Nanobody substitutions against a DUF465 domain protein

An asparagine stands among the alanines and leucines of a largely helical surface on the target, a DUF465 domain-containing protein from Hyphomicrobiales. The starting nanobody was modelled against this surface with all three of its binding loops, CDR1, CDR2 and CDR3, in contact. Every structure and effect described here came from computation, and none from experiment.

Target sequence: MSLSSHDLVEEFPGQAEQIRDLAAADLHFSNAVAAYTEVNREVLRIESEMEPASDEYLETLKKKRLRHLDEIHEKLLRQRHTGT

Starting nanobody: QVQLQESGGGLVQAGGSLRLSCAASGRTDSITFMGWFRQAPGKEREFVATIIVSLGWAYYTDSVKGRFTISRDNAKNTVYLQMNSLKPDDTAVYYCAAIKRLYGLSNTPEAYNYWGQGTQVTVSS

Structure prediction before any mutation:
């Protein structure tokens, strides 16, 4: 697909290992990553017309995706701020 | 709409290794986690390991870290549990489980929608 995939790793360039390491250490973070990935895959299926959905439902999913992305971003910032 | 079949259980001496497999069939395209739980006689079913299927990223209970490795082969819709340095306390029925939509934490049995029938692992001293 030539459109943005919203792949989590692409949303945080150069931080793939940091995200993976945090997910391995923090179950709540692992669940947030999975929740983002699940919602994003559903959005992509709807936008590629593999599954039917209303515009309102799709918009709801995109808001949910953004909420999960913000949660991941905040946890990554907190990790850097508190350091190791 | 998802079936899980475990294999690879058996009897092994302490310090030995065993690899469990869990093949998923049916409507597998929306599975988000696959994981392993175990239940020893007289105990509650306990979390062992889980993997985010799309990413291959794993999370483990503390007692198996460094000894067990969960991995995936998405081409075969199969997840593995490599168990090394086995101890008698690892003796249990091991269950494969899967989540489509995550409600709650992925280390709780209540979060898992689909379950296999279990495979016995027995570690003798």
């Amino acid at each position: 697909m030539s459109l943005s995939s919203h792949d989590l790793v692409e949303e945080f360039p150069g931080q793939a290992e940091q995200i993976r390491d945090l997910a391995a250490a923090d179950l709540h973070f692992s669940n947030a990553v999975a929740a983002y990935t699940e919602v994003n895959r559903e959005v992509l299926r709807i936008e590629s017309e593999m599954e039917p959905a209303s515009d309102e439902y799709l918009e709801t999913l995109k808001k949910k995706r953004l909420r999960h992305l913000d949660e991941i971003h905040e946890k990554l910032l907190r990790q850097r701020h508190t350091g190791t | 709409q998802v079936q899980l079949q475990e294999s690879g259980g058996g009897l092994v001496q302490a310090g030995g290794s065993l690899r469990l497999s869990c093949a998923a069939s049916g409507r597998t395209d929306s599975i988000t986690f696959m994981g392993w739980f175990r239940q020893a006689p007289g105990k509650e079913r306990e979390f062992v390991a889980t993997i985010i299927v799309s990413l291959g990223w794993a999370y483990y209970t503390d007692s198996v870290k460094g000894r067990f490795t969960i991995s995936r082969d998405n081409a075969k819709n199969t997840v593995y549990l490599q168990m090394n340095s086995l101890k008698p306390d690892d003796t249990a029925v091991y269950y494969c489980a899967a989540i489509k939509r995550l409600y709650g934490l992925s280390n709780t049995p209540e979060a898992y929608n689909y379950w296999g029938q279990g495979t016995q692992v027995t570690v003798s001293s």

Residues are numbered sequentially along each chain, without an antibody numbering scheme. Substitutions always refer to the nanobody. Each variant was built from and compared with the reference, meaning the best design up to that point.

Variant 1. A58L, K100H and S106L were made together. Ala58 in CDR2 grazed the target's Ala24, while in CDR3 Lys100 grazed target Glu38 and Ser106 hydrogen-bonded to target Asn31. Predicted binding was greatly reduced, and no reliable complex emerged. A leucine side chain cannot hydrogen-bond as serine does, which may have mattered, but the three effects could not be separated.

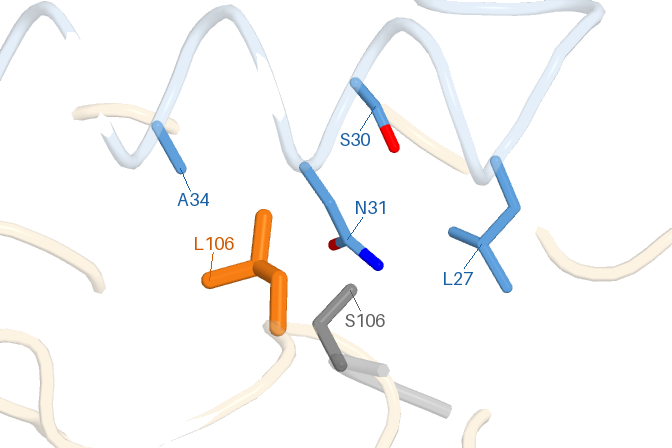
S106L near target Leu27, Ser30, Asn31 and Ala34, with the old side chain gray, the new one orange and target residues blue. These views use one predicted model apiece and draw its polar contacts as dashes; the text counts only contacts that most of the models share.

Variant 2. Y59F removed the hydroxyl from a CDR2 tyrosine that rested against the target's Ala24 and Leu27. The modelled interaction got much weaker, leaving the nanobody's placement uncertain. Phenylalanine keeps the ring, so the hydroxyl apparently mattered, although the packing contacts did not reveal why.

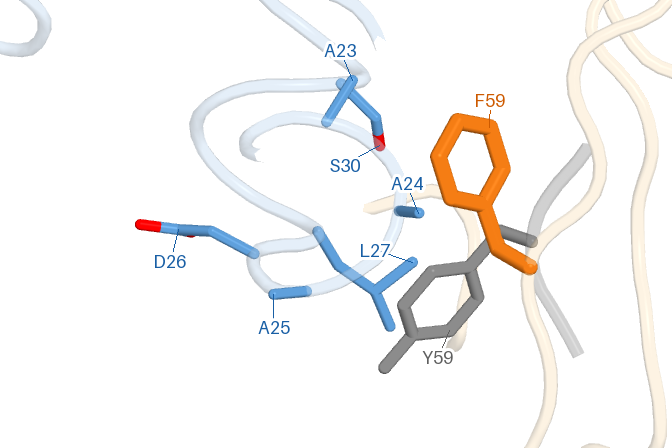
Y59F beside the target stretch from Ala23 to Leu27, and Ser30.

Variant 3. D29N, Y59W and R101Y touched all three loops. Asp29 had a backbone hydrogen bond with target Arg41, Tyr59 lay on target Ala24 and Leu27, and Arg101 formed a salt bridge with target Glu42. The combination was computed to be strongly unfavorable and gave no dependable pose. Losing the charge pair or enlarging the ring at 59 could each have contributed.

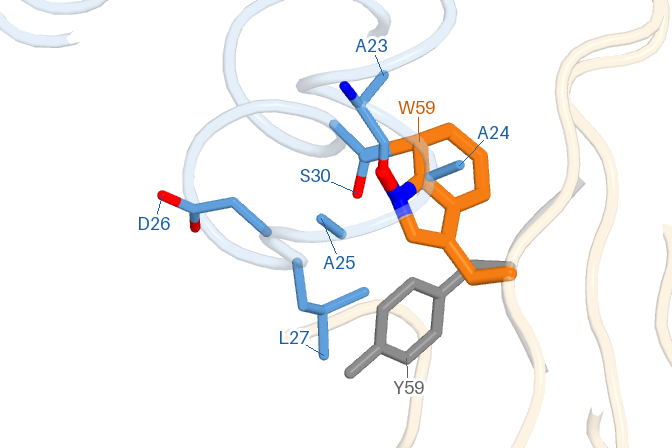
Y59W with target Ala24, Asp26, Leu27 and their neighbors.

Variant 4. A58I, L102F and L105F enlarged three side chains. Ala58 lightly brushed target Ala24, and in CDR3 Leu102 lay against target Asn31 and Leu105 against target Leu27 and His28. By the model, this nanobody was far less likely to bind, and it could not be placed with confidence. Crowding was a plausible cause, though no single position could be blamed.

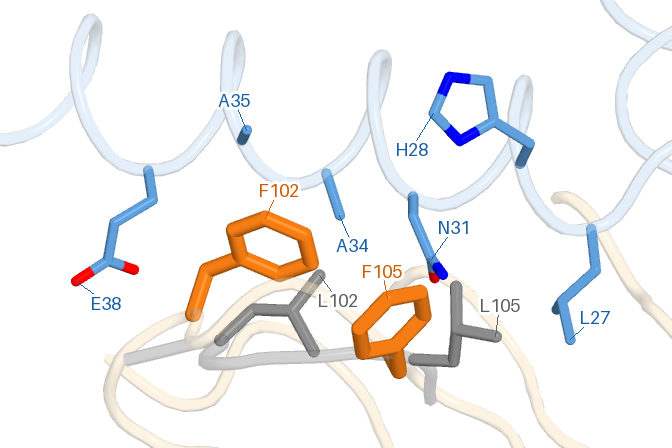
L102F and L105F facing target Leu27, His28, Asn31, Ala34, Ala35 and Glu38.

Variant 5. S54G, Y59R and N107I came next. Ser54 in CDR2 skimmed the target's Thr37 and Arg41, Tyr59 covered target Ala24 and Leu27, and Asn107 in CDR3 also met Leu27. Predicted binding was sharply reduced, with no trustworthy arrangement of the two proteins. Arginine may have been a poor match for the nonpolar patch under Tyr59, but it was not tested alone.

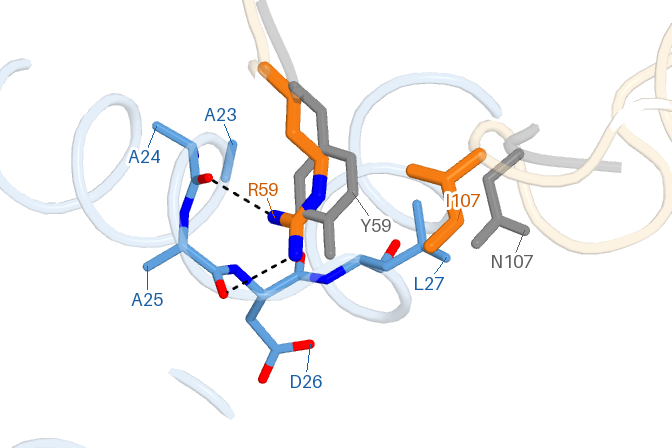
Y59R and N107I around target residues Ala23 to Leu27.

Variant 6. L105I swapped the leucine on the target's Leu27 and His28 for its isomer. The substitution was computed to be unfavorable, and the binding geometry became uncertain. Isoleucine is similarly hydrophobic but branches closer to the backbone, which suggested that shape mattered here as well as nonpolar character.

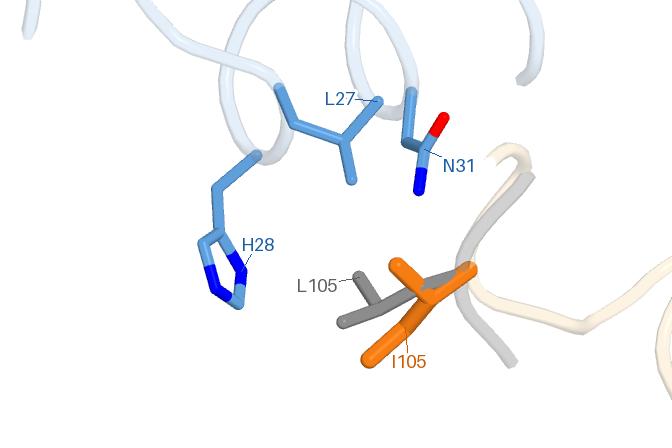
L105I laid onto the earlier design's pose, near target Leu27, His28 and Asn31.

Variant 7. L102G deleted the CDR3 side chain that leaned on target Asn31. The modelled interaction got weaker. The nanobody adopted a different pose, in which Gly102 made no consistent contact with the target. Glycine offers no side chain for packing and makes a loop more flexible, and either effect could have loosened the original arrangement.

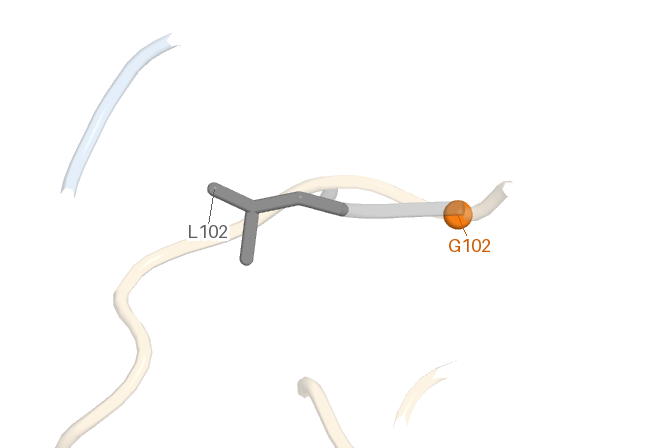
L102G with the old binder laid onto the new pose, and no target residue close enough to draw.

Variant 8. L105G removed the side chain lying across target Leu27 and His28. The model judged this variant much less likely to bind and found no convincing pose. The penalty exceeded that of isoleucine, consistent with nonpolar bulk at 105 being useful even when imperfectly shaped.

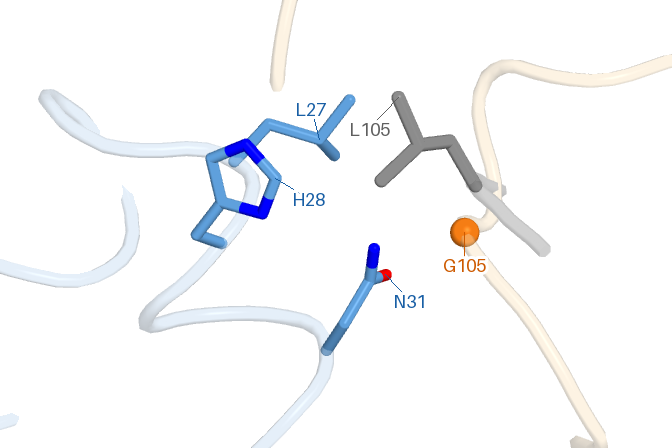
L105G opposite target Leu27, His28 and Asn31.

Variant 9. S106P replaced the serine that hydrogen-bonded to the target's Asn31. Predicted binding was reduced. Pro106 settled against target Leu27 and Leu102 reached target Ala35, while the backbone hydrogen bond between Asp29 and target Arg41 disappeared. Proline has neither a hydroxyl nor a backbone NH, and the added packing apparently did not repay the lost polar contacts.

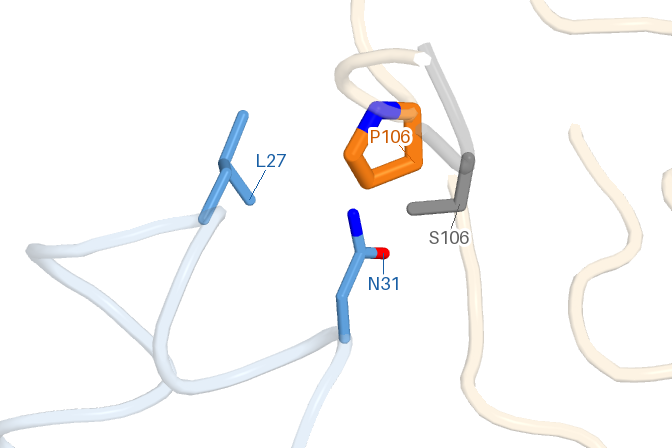
S106P next to target Leu27 and Asn31.

Variant 10. L102V shortened the leucine resting on target Asn31. The substitution was computed to be favorable, and this variant became the reference. Val102 packed against target Ala34 and Ala35 and made a backbone hydrogen bond with target Glu38. Nearby, Leu105 gained contact with target Asn31 and Ser106 added a backbone hydrogen bond to it, while Thr32 in CDR1 shifted from target Glu38 to Ala34. Alanines leave a shallow nonpolar surface on a helix, and a compact valine probably let the loop sit closer while still supplying the packing that glycine lacked.

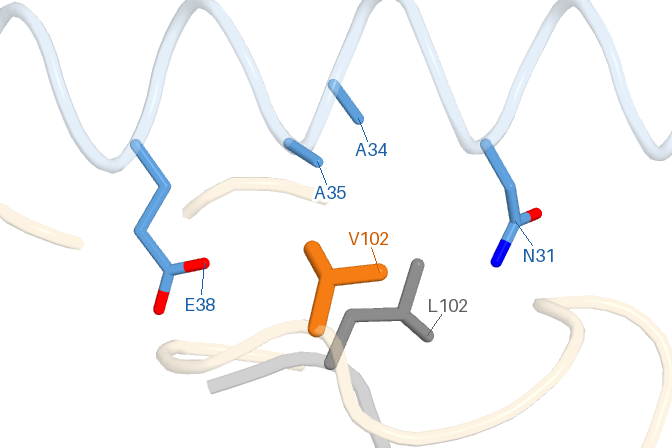
L102V among target Asn31, Ala34, Ala35 and Glu38.

Variant 11. I31R altered a CDR1 residue that, in the new reference, had a backbone hydrogen bond with target Arg41. The modelled interaction got far weaker, and no well-defined complex formed. Arginine could in principle keep a backbone bond, so repulsion from Arg41 or a change in loop shape seemed more likely explanations.

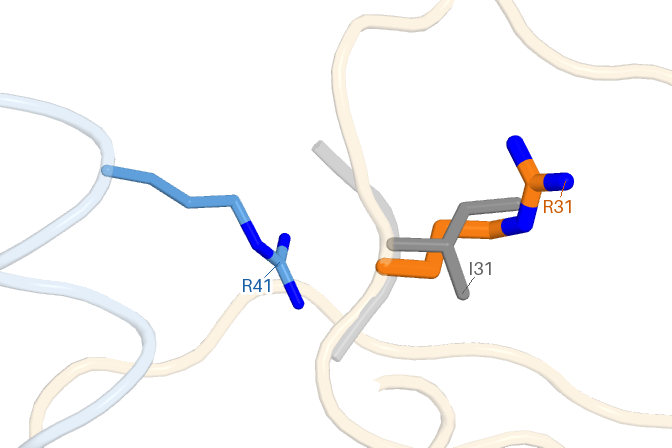
I31R laid onto the earlier design's pose, with target Arg41.

Variant 12. G104N added a side chain to a CDR3 glycine whose backbone hydrogen-bonded to target Asn31. Predicted binding was greatly reduced. That bond survived, but Val102 slid from target Ala34 toward Asn31, Thr32 moved from Ala34 back to Glu38, and Arg101 stopped packing against Glu38. Ile52 picked up target Ser30. Glycine may have permitted a turn that asparagine distorted, undoing part of the fit gained with valine.

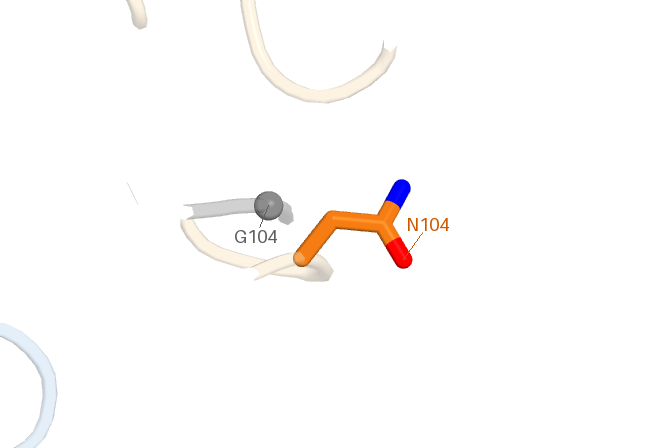
G104N, with no target residue close enough to draw.

Variant 13. L105D put a carboxylate in place of the leucine that now touched target Leu27, His28 and Asn31. It was computed to be highly unfavorable, with no credible pose. Aspartate is shorter than leucine and costly to remove from water, so it presumably could not cover the nonpolar surface of Leu27.

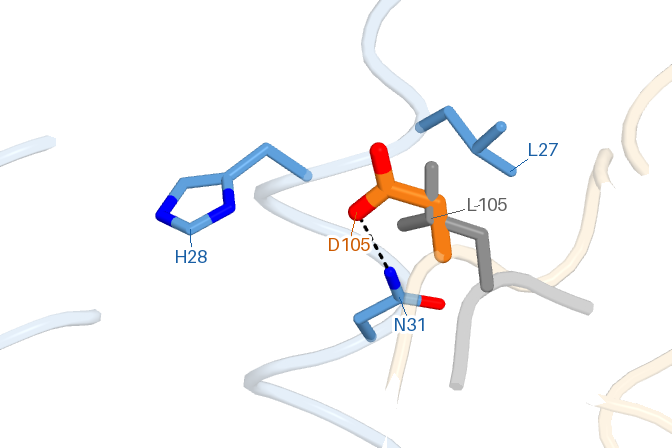
L105D facing target Leu27, His28 and Asn31.

Variant 14. V102Y introduced a large ring where valine packed on target Ala34 and Ala35 and bonded through its backbone to target Glu38. Binding became far less likely by the model, and the pose was unresolved. Tyrosine was probably too large, in keeping with valine having outperformed both leucine and glycine.

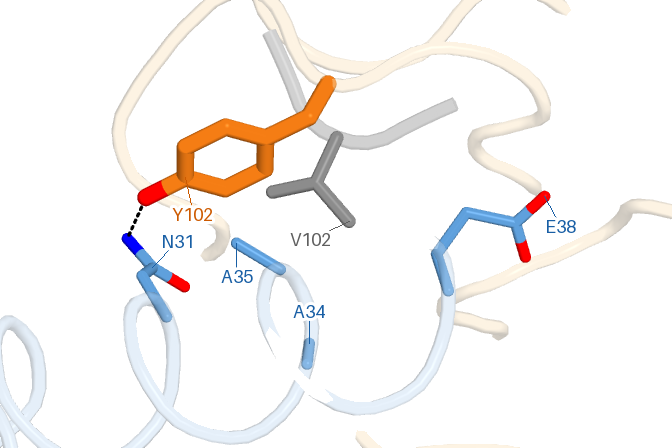
V102Y with target Asn31, Ala34, Ala35 and Glu38.

Variant 15. I52F enlarged the CDR2 isoleucine seated on the target's Val33 and Ala34. The modelled interaction got much weaker, and the nanobody had no secure placement. Both side chains are nonpolar, so the likely difficulty was fitting a broad, rigid ring into the space of a branched aliphatic group.

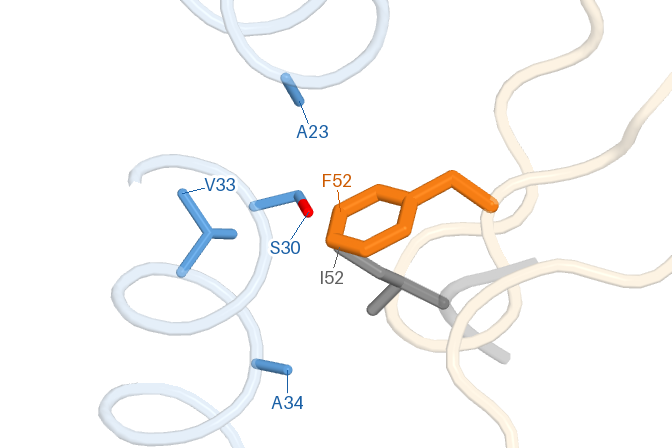
I52F near target Ala23, Ser30, Val33 and Ala34.

Variant 16. L105S placed a small polar residue where leucine met target Leu27, His28 and Asn31. Predicted binding was severely reduced, again without a reliable complex. Together with the glycine, aspartate and isoleucine results, this implied a need for both the hydrophobicity and the shape of leucine.

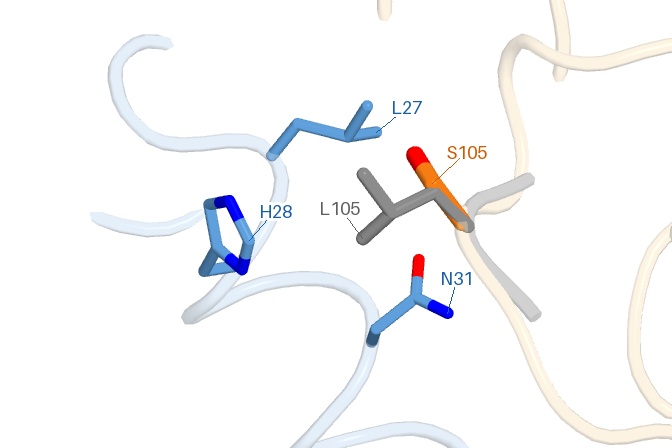
L105S laid onto the earlier design's pose, beside target Leu27, His28 and Asn31.

Variant 17. K100V replaced a CDR3 lysine that made only glancing contact with target Glu38. Predicted binding was improved, and the variant, now carrying L102V and K100V, became the reference. Val100 itself only skimmed target Glu38 and Arg41, but Leu55 in CDR2 gained packing against target Thr37. The benefit was perhaps indirect, through loop shape or the removal of a positive charge near Arg41, and the contacts left this open.

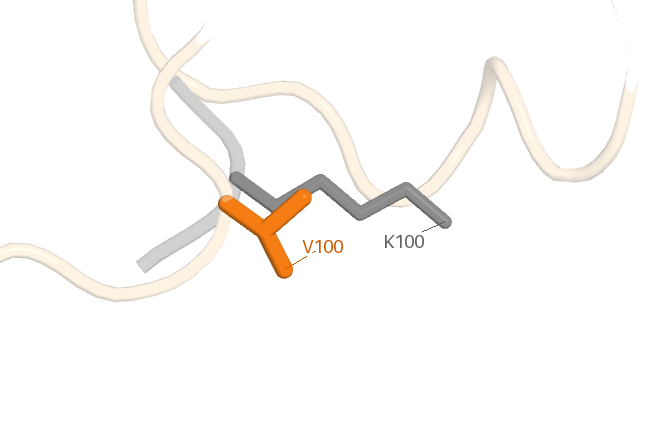
K100V, with no target residue near enough to be shown.

Variant 18. N107D changed the amide lying against target Leu27 into a carboxylate of similar size. It was computed to be strongly unfavorable. Asp107 still touched Leu27, so the contacts did not explain the drop. Any cost of putting a charge beside a nonpolar residue could have depended on the rest of the interface.

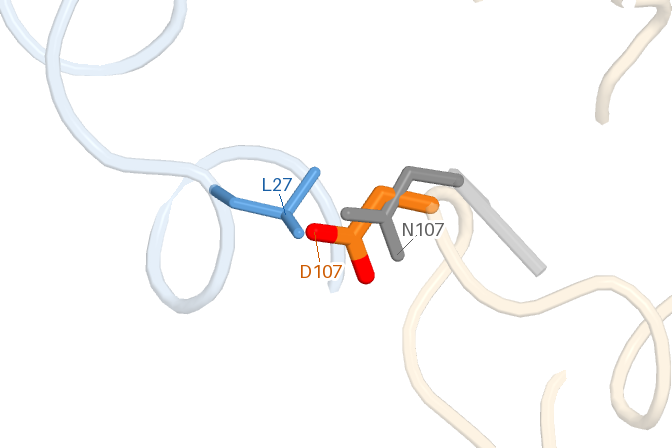
N107D beside target Leu27.

Variant 19. F33L, W57F and N107D were combined. Phe33 in CDR1 had packed on target Asn31 and Ala34, Trp57 in CDR2 on target Ile19, Arg20 and Val33, and Asn107 on target Leu27. The modelled interaction got stronger, and this variant became the reference. Leu33 kept Ala34, Phe57 kept Ile19 and Arg20, and Asp107 stayed on Leu27. Thr32 regained target Glu38, while Asp29 lost its backbone bond with target Arg41. The smaller side chains at 33 and 57 may have allowed a fit that accommodated the aspartate, which had been so costly alone. Neither was tested separately, so the gain belonged to the combination.

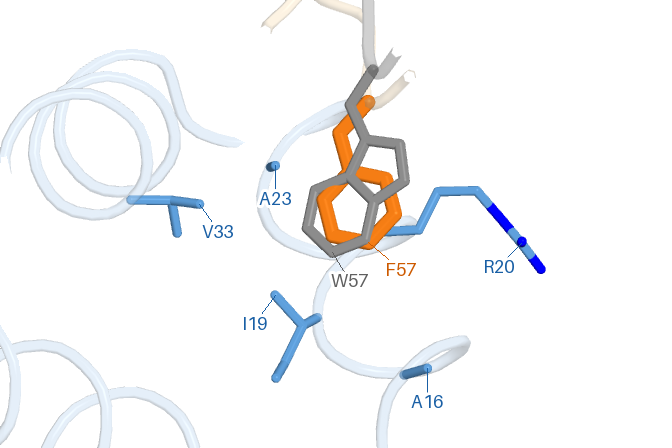
W57F near target Ala16, Ile19, Arg20, Ala23 and Val33.

Variant 19 was the best design overall, carrying F33L, W57F, K100V, L102V and N107D. Its predicted binding was greatly improved over the starting nanobody, and its interface was modelled with confidence.

Final nanobody: QVQLQESGGGLVQAGGSLRLSCAASGRTDSITLMGWFRQAPGKEREFVATIIVSLGFAYYTDSVKGRFTISRDNAKNTVYLQMNSLKPDDTAVYYCAAIVRVYGLSDTPEAYNYWGQGTQVTVSS

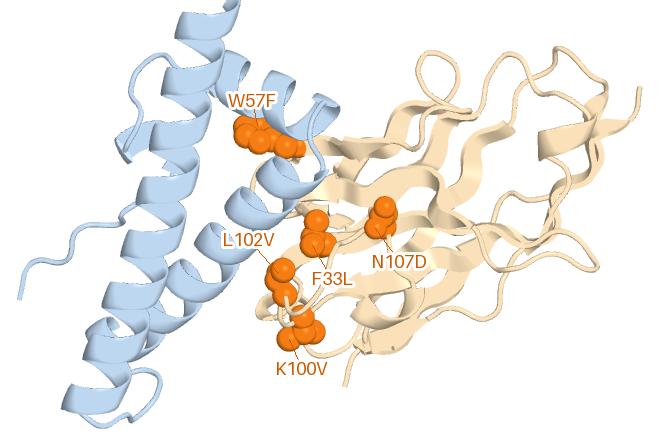
The whole final complex, with the target pale blue, the nanobody pale orange and side chains that differ from the start as orange spheres.

The predictions favored a CDR3 fitted closely around the target's Asn31. Gly104 and Ser106 supplied hydrogen bonds to it, leucine at 105 covered target Leu27 and His28, and a compact valine at 102 sat on target Ala34 and Ala35. Valine was also preferred to lysine at 100, on the fringe of the interface.

On the neighboring surface, the predictions favored tyrosine at 59, over target Ala24, Asp26 and Leu27, and isoleucine at 52, over target Val33 and Ala34. Leu33, Phe57 and Asp107 were supported only as a set. At the charged end of the site, the final model had Arg101 forming salt bridges with target Glu38 and Glu42, and the nanobody's Ser30 backbone and Thr32 hydrogen-bonding to target Arg41, though these roles were not tested individually.

The changes to avoid, by these predictions, were aromatic bulk at 52 or 102, glycine at 102, and small, polar or differently branched residues at 105. Phenylalanine at 59, arginine at 31, asparagine at 104, proline at 106 and aspartate at 107 on its own were also disfavored. Overall, the model preferred moderately sized nonpolar side chains on the target's shallow helical face, with hydrogen bonds to Asn31 kept intact.